Designing a nanobody against the sulfur carrier ThiS

The target is ThiS from Acididesulfobacter, a small sulfur carrier protein of thiamine biosynthesis. The site runs from a strand through a loop to a helix and the loop beyond it. All structures and outcomes here are computed, and none has been checked by experiment.

Target sequence: MIIYVNDKEFNFNENLTLLQLVETLNLNVKSTAAAVNKEIIPKAKYSEFILKDKDRLDLVTIAPGG

Starting nanobody: QVQLVESGGGLVQAGGSLRLSCAASGITFSTYNMAWYRQDPGKQRALVARISSYGIEMYDDSVKGRFTISRDNAKNTVHLQMNSLKPEDTAVYYCNAINPYKDEDYWGQGTQVTVSS

The two are predicted to dock like this:
Amino acid sequence: MIIYVNDKEFNFNENLTLLQLVETLNLNVKSTAAAVNKEIIPKAKYSEFILKDKDRLDLVTIAPGG
Amino acid sequence: QVQLVESGGGLVQAGGSLRLSCAASGITFSTYNMAWYRQDPGKQRALVARISSYGIEMYDDSVKGRFTISRDNAKNTVHLQMNSLKPEDTAVYYCNAINPYKDEDYWGQGTQVTVSS
Repeated sequence: MIIYVNDKEFNFNENLTLLQLVETLNLNVKSTAAAVNKEIIPKAKYSEFILKDKDRLDLVTIAPGG
Repeated sequence: QVQLVESGGGLVQAGGSLRLSCAASGITFSTYNMAWYRQDPGKQRALVARISSYGIEMYDDSVKGRFTISRDNAKNTVHLQMNSLKPEDTAVYYCNAINPYKDEDYWGQGTQVTVSS
């Protein structure tokens, strides 16, 4: 499965949810904001959001007060 | 005290195979993403393969189809099966452990892999 994250290509061995992708990339969900194909995904939906081959993700780190 | 100890490196002819092992202690292994990185002389460490706590595998394009990462949570080990080795695979290989919800990552001492033509 191929996923684009911030315009970088990543290959995974199987289908995955947005939660699984964020954690596999060593990111903390609490400090992450994600959009899939330009649609912002609420954190509560990460565990049920199934990514499709060649989905385009924008991930950003959210820093409190900064 | 956290320790990651790599083994299985060595000298091998091109086309050959090696199996690297990394034994982890001092962490709750099942909650960590485990990875292999390699470092060429004069370069930064580069990701070779990662296996998440969920068992999701990702590979650098240069090793896909030749290398397989695996983990055994009962033995607190991660392995890298390296097939069809090329001289370009010559590097020091490092075991890495990260939990995304903790501030510390851990590294092994490295094991040398040398592939002769």

Numbering is sequential along each chain and follows no antibody scheme. The site lies within target residues 9 to 29; all higher numbers below belong to the nanobody. Each design is compared with the parent sequence, the best so far, from which it is made.

What does P100Y do in CDR3?

Result: A large predicted loss. Proline rests against target E23 and N26, where the helix ends, but with tyrosine the nanobody cannot be placed reliably. The ring may be too bulky here.

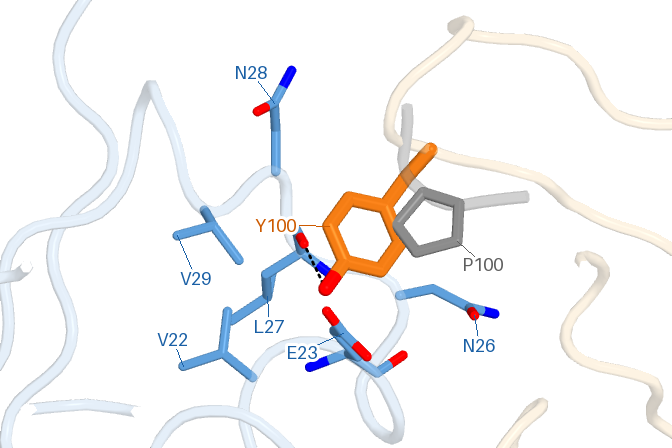
P100Y near target E23, N26 and N28, with the old side chain gray, the new one orange and target residues blue. In every panel, a dashed line is a polar contact in that particular model; only those that persist from model to model count as bonds in the text.

How does N33S/I98Y/Y101K fare across CDR1 and CDR3?

Result: The predicted loss is large. In the parent sequence, N33 hydrogen bonds to target N26 and the E23 backbone, I98 touches N26, and Y101 bonds to E23. The variant has no dependable pose, and no single change can be blamed.

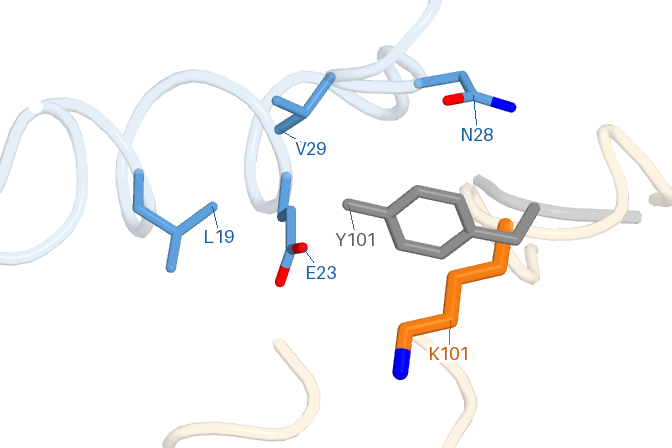
Y101K laid onto the parent's pose, near target E23 and N28.

What about I98V, which removes one carbon?

Result: A predicted gain, and I98V is carried forward. Valine touches target N26 just as isoleucine does, so the contacts do not explain the difference. A smaller branched side chain may fit more easily.

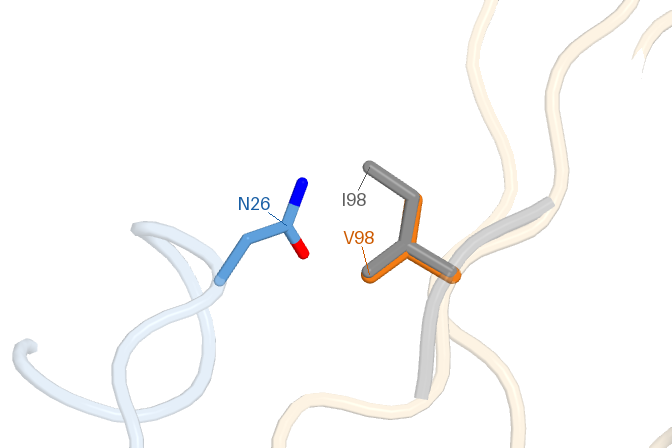
I98V beside target N26.

What happens with Y54F in CDR2?

Result: It brings a predicted loss. The ring still lies against target Q20 and E23, but without the hydroxyl its hydrogen bond to E23 disappears. A wholly nonpolar ring probably suits this polar helix face less well.

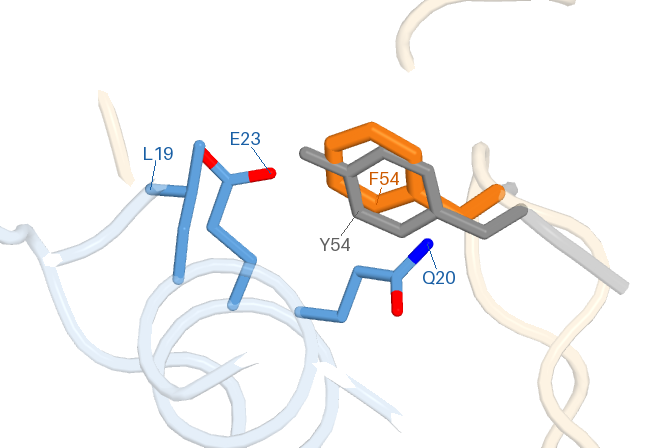
Y54F near target Q20 and E23.

How does Y54K/I56L/E57Q compare?

Result: Together these give a predicted loss. K54 only grazes target E23, giving up tyrosine's packing and hydrogen bond. L56 keeps target F12, E14 and L16 while trading Q20 for T24, and Q57 retains its backbone bonds to target N13. Position 54 loses the most contact, though its effect is not isolated.

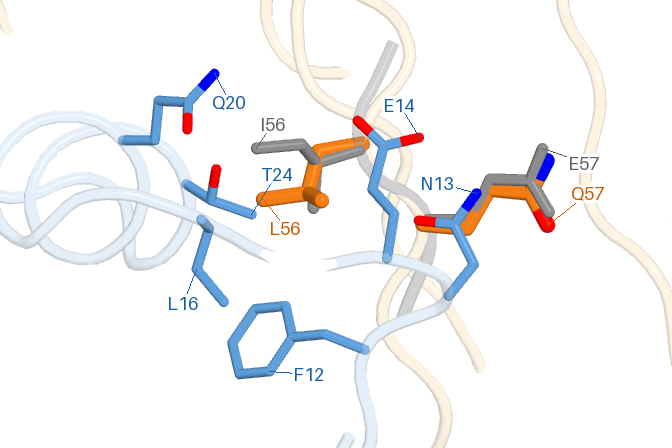
I56L and E57Q with target F12, N13, E14 and L16.

What follows from V98L?

Result: A large predicted loss follows. Leucine still meets target N26, so the contacts offer little explanation. Its greater length and different branching may fit poorly where valine sits.

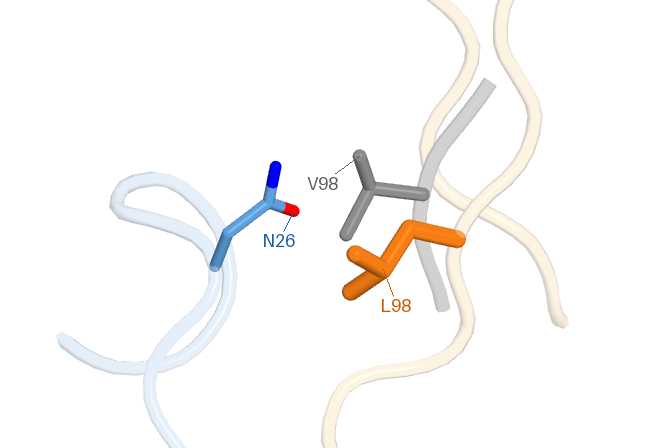
V98L beside target N26.

What is the effect of G55L/V98I/P100Y?

Result: This design takes a large predicted loss and finds no reliable placement. It enlarges a glycine that skims target N13 and E14, restores isoleucine beside N26, and replaces the proline against E23, N26 and L27. P100Y is disruptive alone and may be enough to account for this.

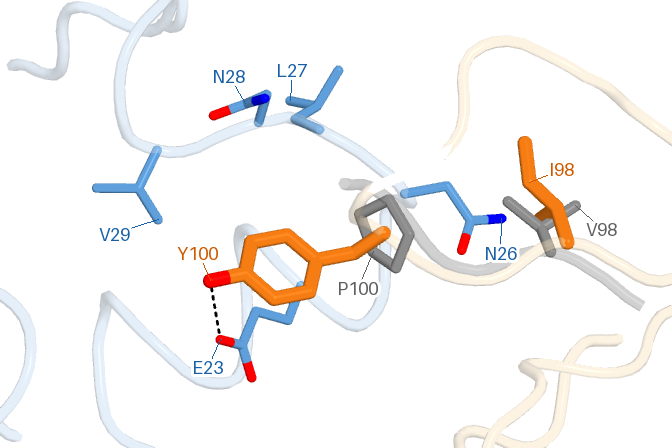
P100Y and V98I near target E23, N26 and L27.

How does S53T fare in CDR2?

Result: It yields a predicted gain and joins I98V in the parent sequence. Neither serine nor threonine contacts the target consistently, so there is no direct explanation. The added methyl group might help shape the loop.

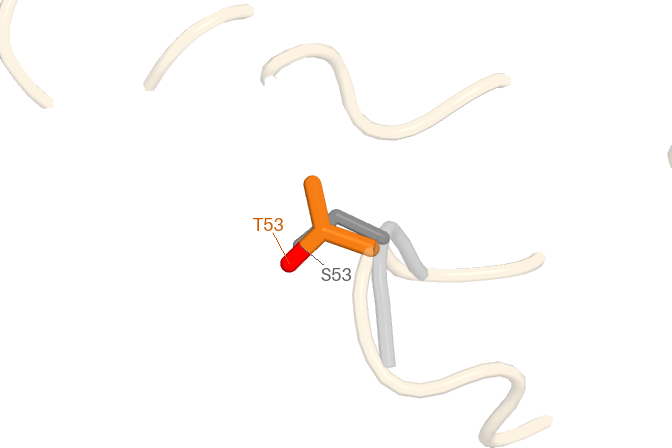
S53T, with no target residue close enough to be drawn.

What does Y54R do?

Result: A predicted loss. Arginine keeps contact with target Q20 and forms a salt bridge with E23, but tyrosine's packing against E23 goes, as does the hydrogen bond from nanobody S52 to target T24. The charge pair apparently does not make up the difference.

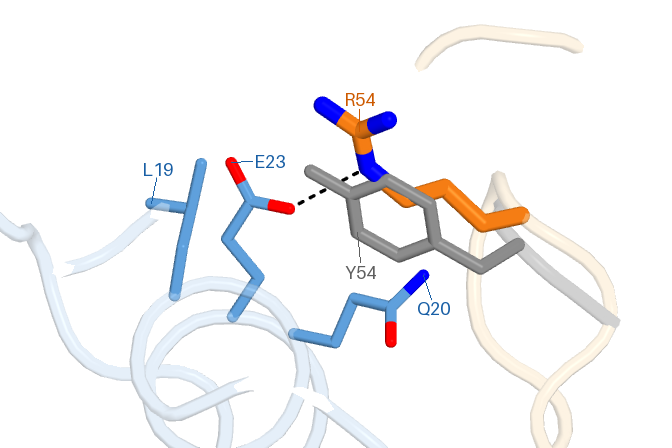
Y54R near target Q20 and E23.

What about three neighbors at once, I56S/E57L/M58W?

Result: The outcome is a large predicted loss, with the pose left uncertain. In the parent sequence, I56 and M58 cover a hydrophobic patch including target F10, F12, L16 and L25, while E57 pairs with the N13 backbone. Serine may cover too little and tryptophan may crowd the patch, but their effects cannot be separated.

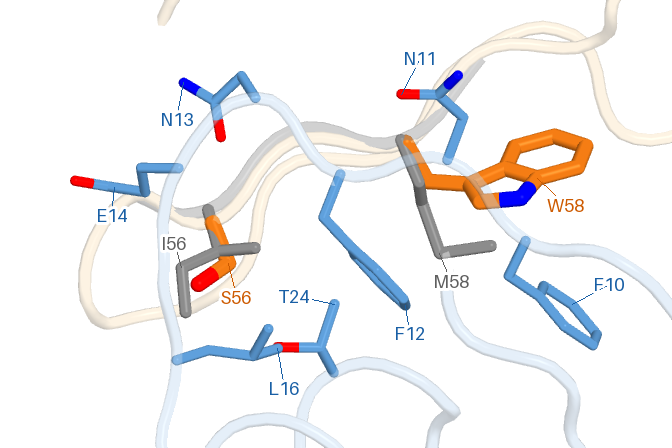
I56S and M58W laid onto the parent's pose, near target F10, F12 and L16.

How does R50T/P100V/Y101N turn out?

Result: It shows a predicted loss. T50 touches target T24 but lacks arginine's hydrogen bond to its backbone. V100 keeps target N26 and exchanges E23 and L27 for N28, while N101 loses tyrosine's hold on E23 and N28. The missing bonds to the helix are a plausible cause.

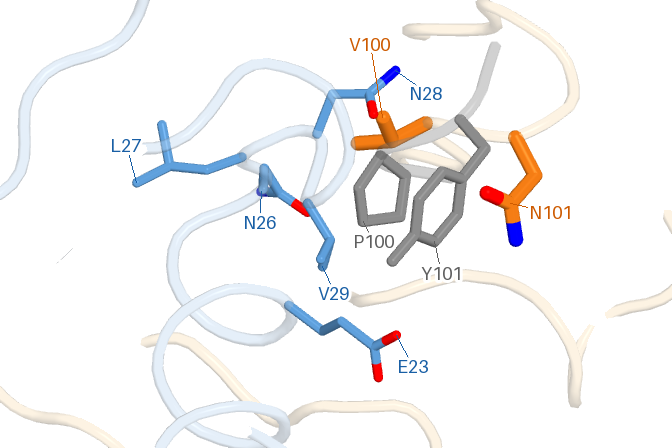
P100V and Y101N near target E23, N26 and N28.

What does M58L do?

Result: There is a predicted loss. Leucine keeps target F10 and F12 but no longer reaches T24 and L25. Methionine's longer, flexible chain seems better able to span strand and helix.

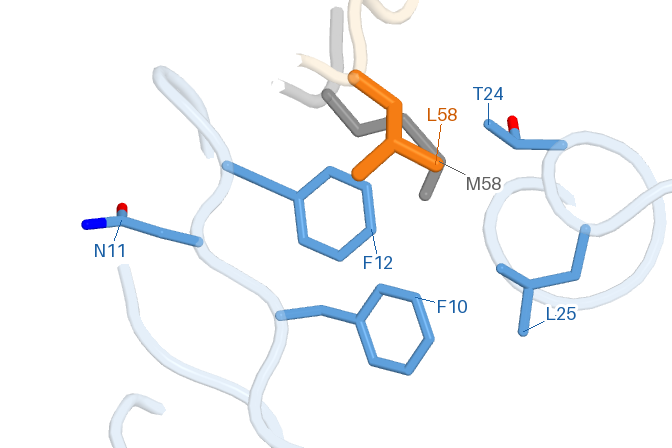
M58L with target F10, F12, T24 and L25.

What happens with V98Y?

Result: A large predicted loss. Tyrosine still touches target N26, and CDR3 picks up contacts with V29, but nanobody I56 and E57 lose contacts with target E14 and N13. The bigger side chain may tilt the nanobody away from that loop.

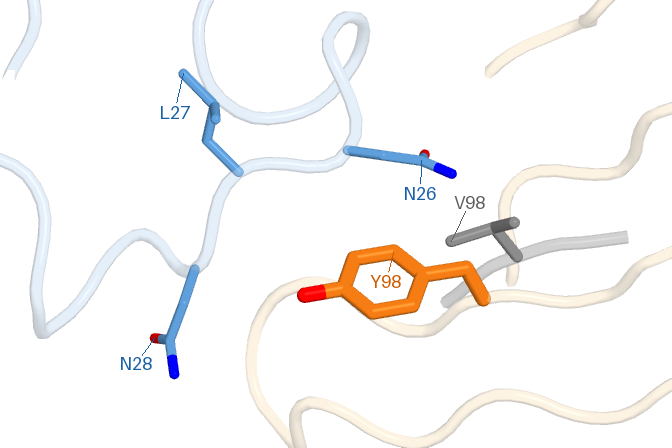
V98Y near target N26, L27 and N28.

How does Y54T/M58L/P100Q compare?

Result: The combination gives a predicted gain, and all three changes enter the parent sequence. Where proline only packs, Q100 hydrogen bonds to the backbone of target E23 and L27. T54 merely brushes target Q20, and L58 again gives up T24 and L25. Elsewhere, nanobody Y59 and K64 gain bonds to target N11, while S52 loses its bond to T24.

Glutamine's amide suits the exposed backbone at a helix end and may outweigh the lost contacts, but no design isolates it. M58L is a loss alone, so its presence here does not show that it helps.

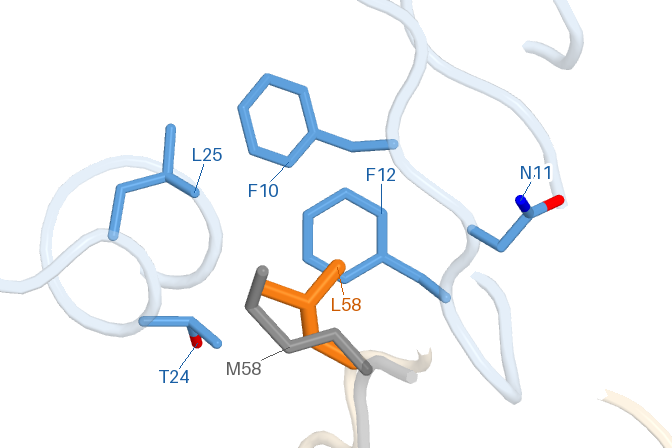
M58L in the combined design, with target F10, F12, T24 and L25.

What is the effect of Y101V?

Result: The change produces a predicted loss. Tyrosine bonds to target E23 and lies against N28, whereas valine makes no lasting contact. Nanobody Q100 also loses its bonds to the target backbone, suggesting that Y101 helps position its neighbor.

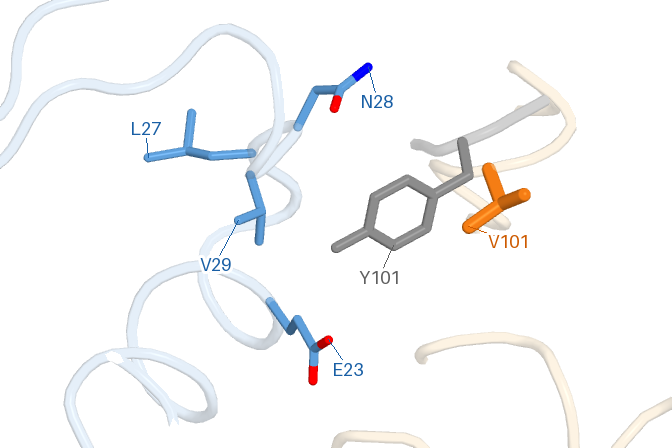
Y101V near target E23, L27 and N28.

How does R50A fare?

Result: The predicted loss is large, and no trustworthy pose emerges. Arginine bonds to the backbone of target T24 and leans on N26, which alanine is presumably too short to do. The earlier design containing R50T also loses that bond yet keeps a pose, so side-chain bulk may matter too.

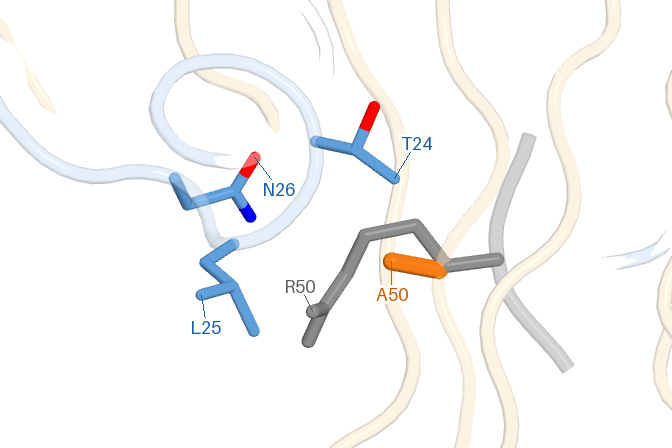
R50A near target T24, L25 and N26.

What does N33S do on its own?

Result: It causes a large predicted loss. Asparagine's bonds to target N26 and the E23 backbone give way to a faint touch on E23. Nanobody T53 and T54 gain bonds to the helix, but E57 and Y59 lose their backbone pairing with target N13 and N11. N33 appears to help align the whole interface.

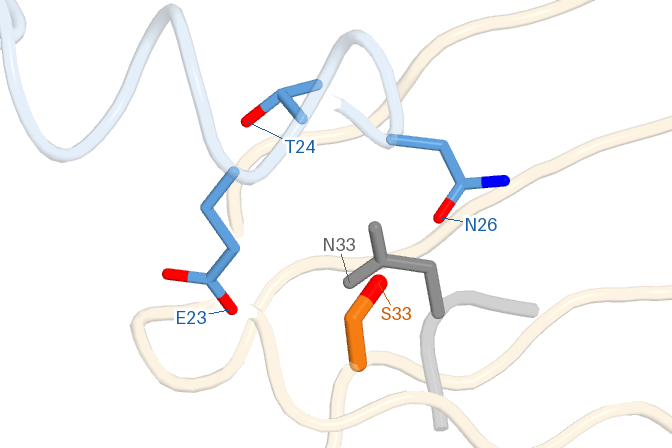
N33S near target E23, T24 and N26.

What about Y59F?

Result: The prediction is essentially unchanged, and the parent sequence keeps Y59. Both residues bond to target N11 backbone to backbone, which needs no side-chain hydroxyl.

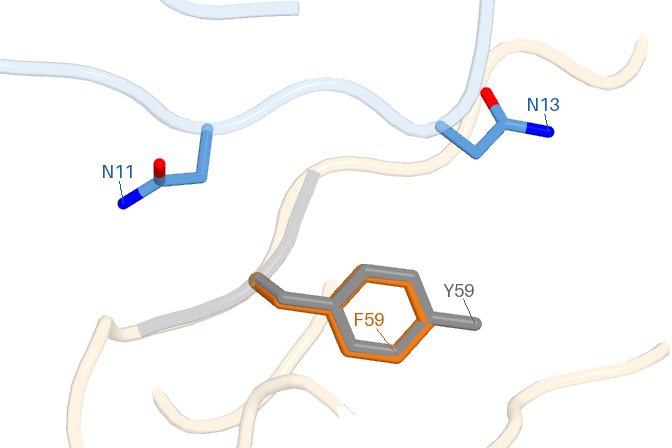
Y59F near target N11 and N13.

The best design overall carries S53T/Y54T/M58L/I98V/P100Q, with a confidently modelled interface and a large predicted gain over the start.

Final nanobody: QVQLVESGGGLVQAGGSLRLSCAASGITFSTYNMAWYRQDPGKQRALVARISTTGIELYDDSVKGRFTISRDNAKNTVHLQMNSLKPEDTAVYYCNAVNQYKDEDYWGQGTQVTVSS

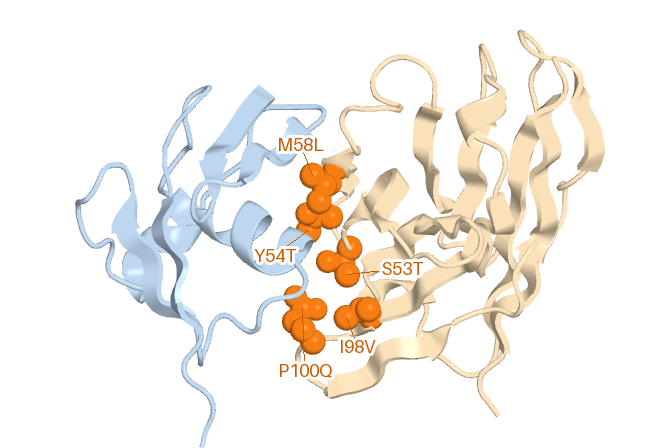
The final complex, with the target pale blue, the nanobody pale orange and side chains that differ from the start as orange spheres.

What does this target want from a binder?

At the end of the target helix, the predictions favor polar side chains that hydrogen bond to it: N33 to N26 and the E23 backbone, R50 to the T24 backbone, and Y101 to E23. Q100 adds bonds to the E23 and L27 backbone, though its support comes only from a combined change. Beside target N26, position 98 does best with a compact valine.

Across the site, the predictions favor medium-sized hydrophobic side chains at 56 and 58 over target F10, F12 and L16, with the backbone of 57 and 59 paired to N13 and N11. Threonine is preferred to serine at 53 despite having no steady contact.

They disfavor shortening N33, R50 or Y101, placing leucine or tyrosine at 98, and placing tyrosine at 100. At 54, threonine is accepted in combination, but phenylalanine and arginine both fall short of tyrosine, even when a salt bridge forms.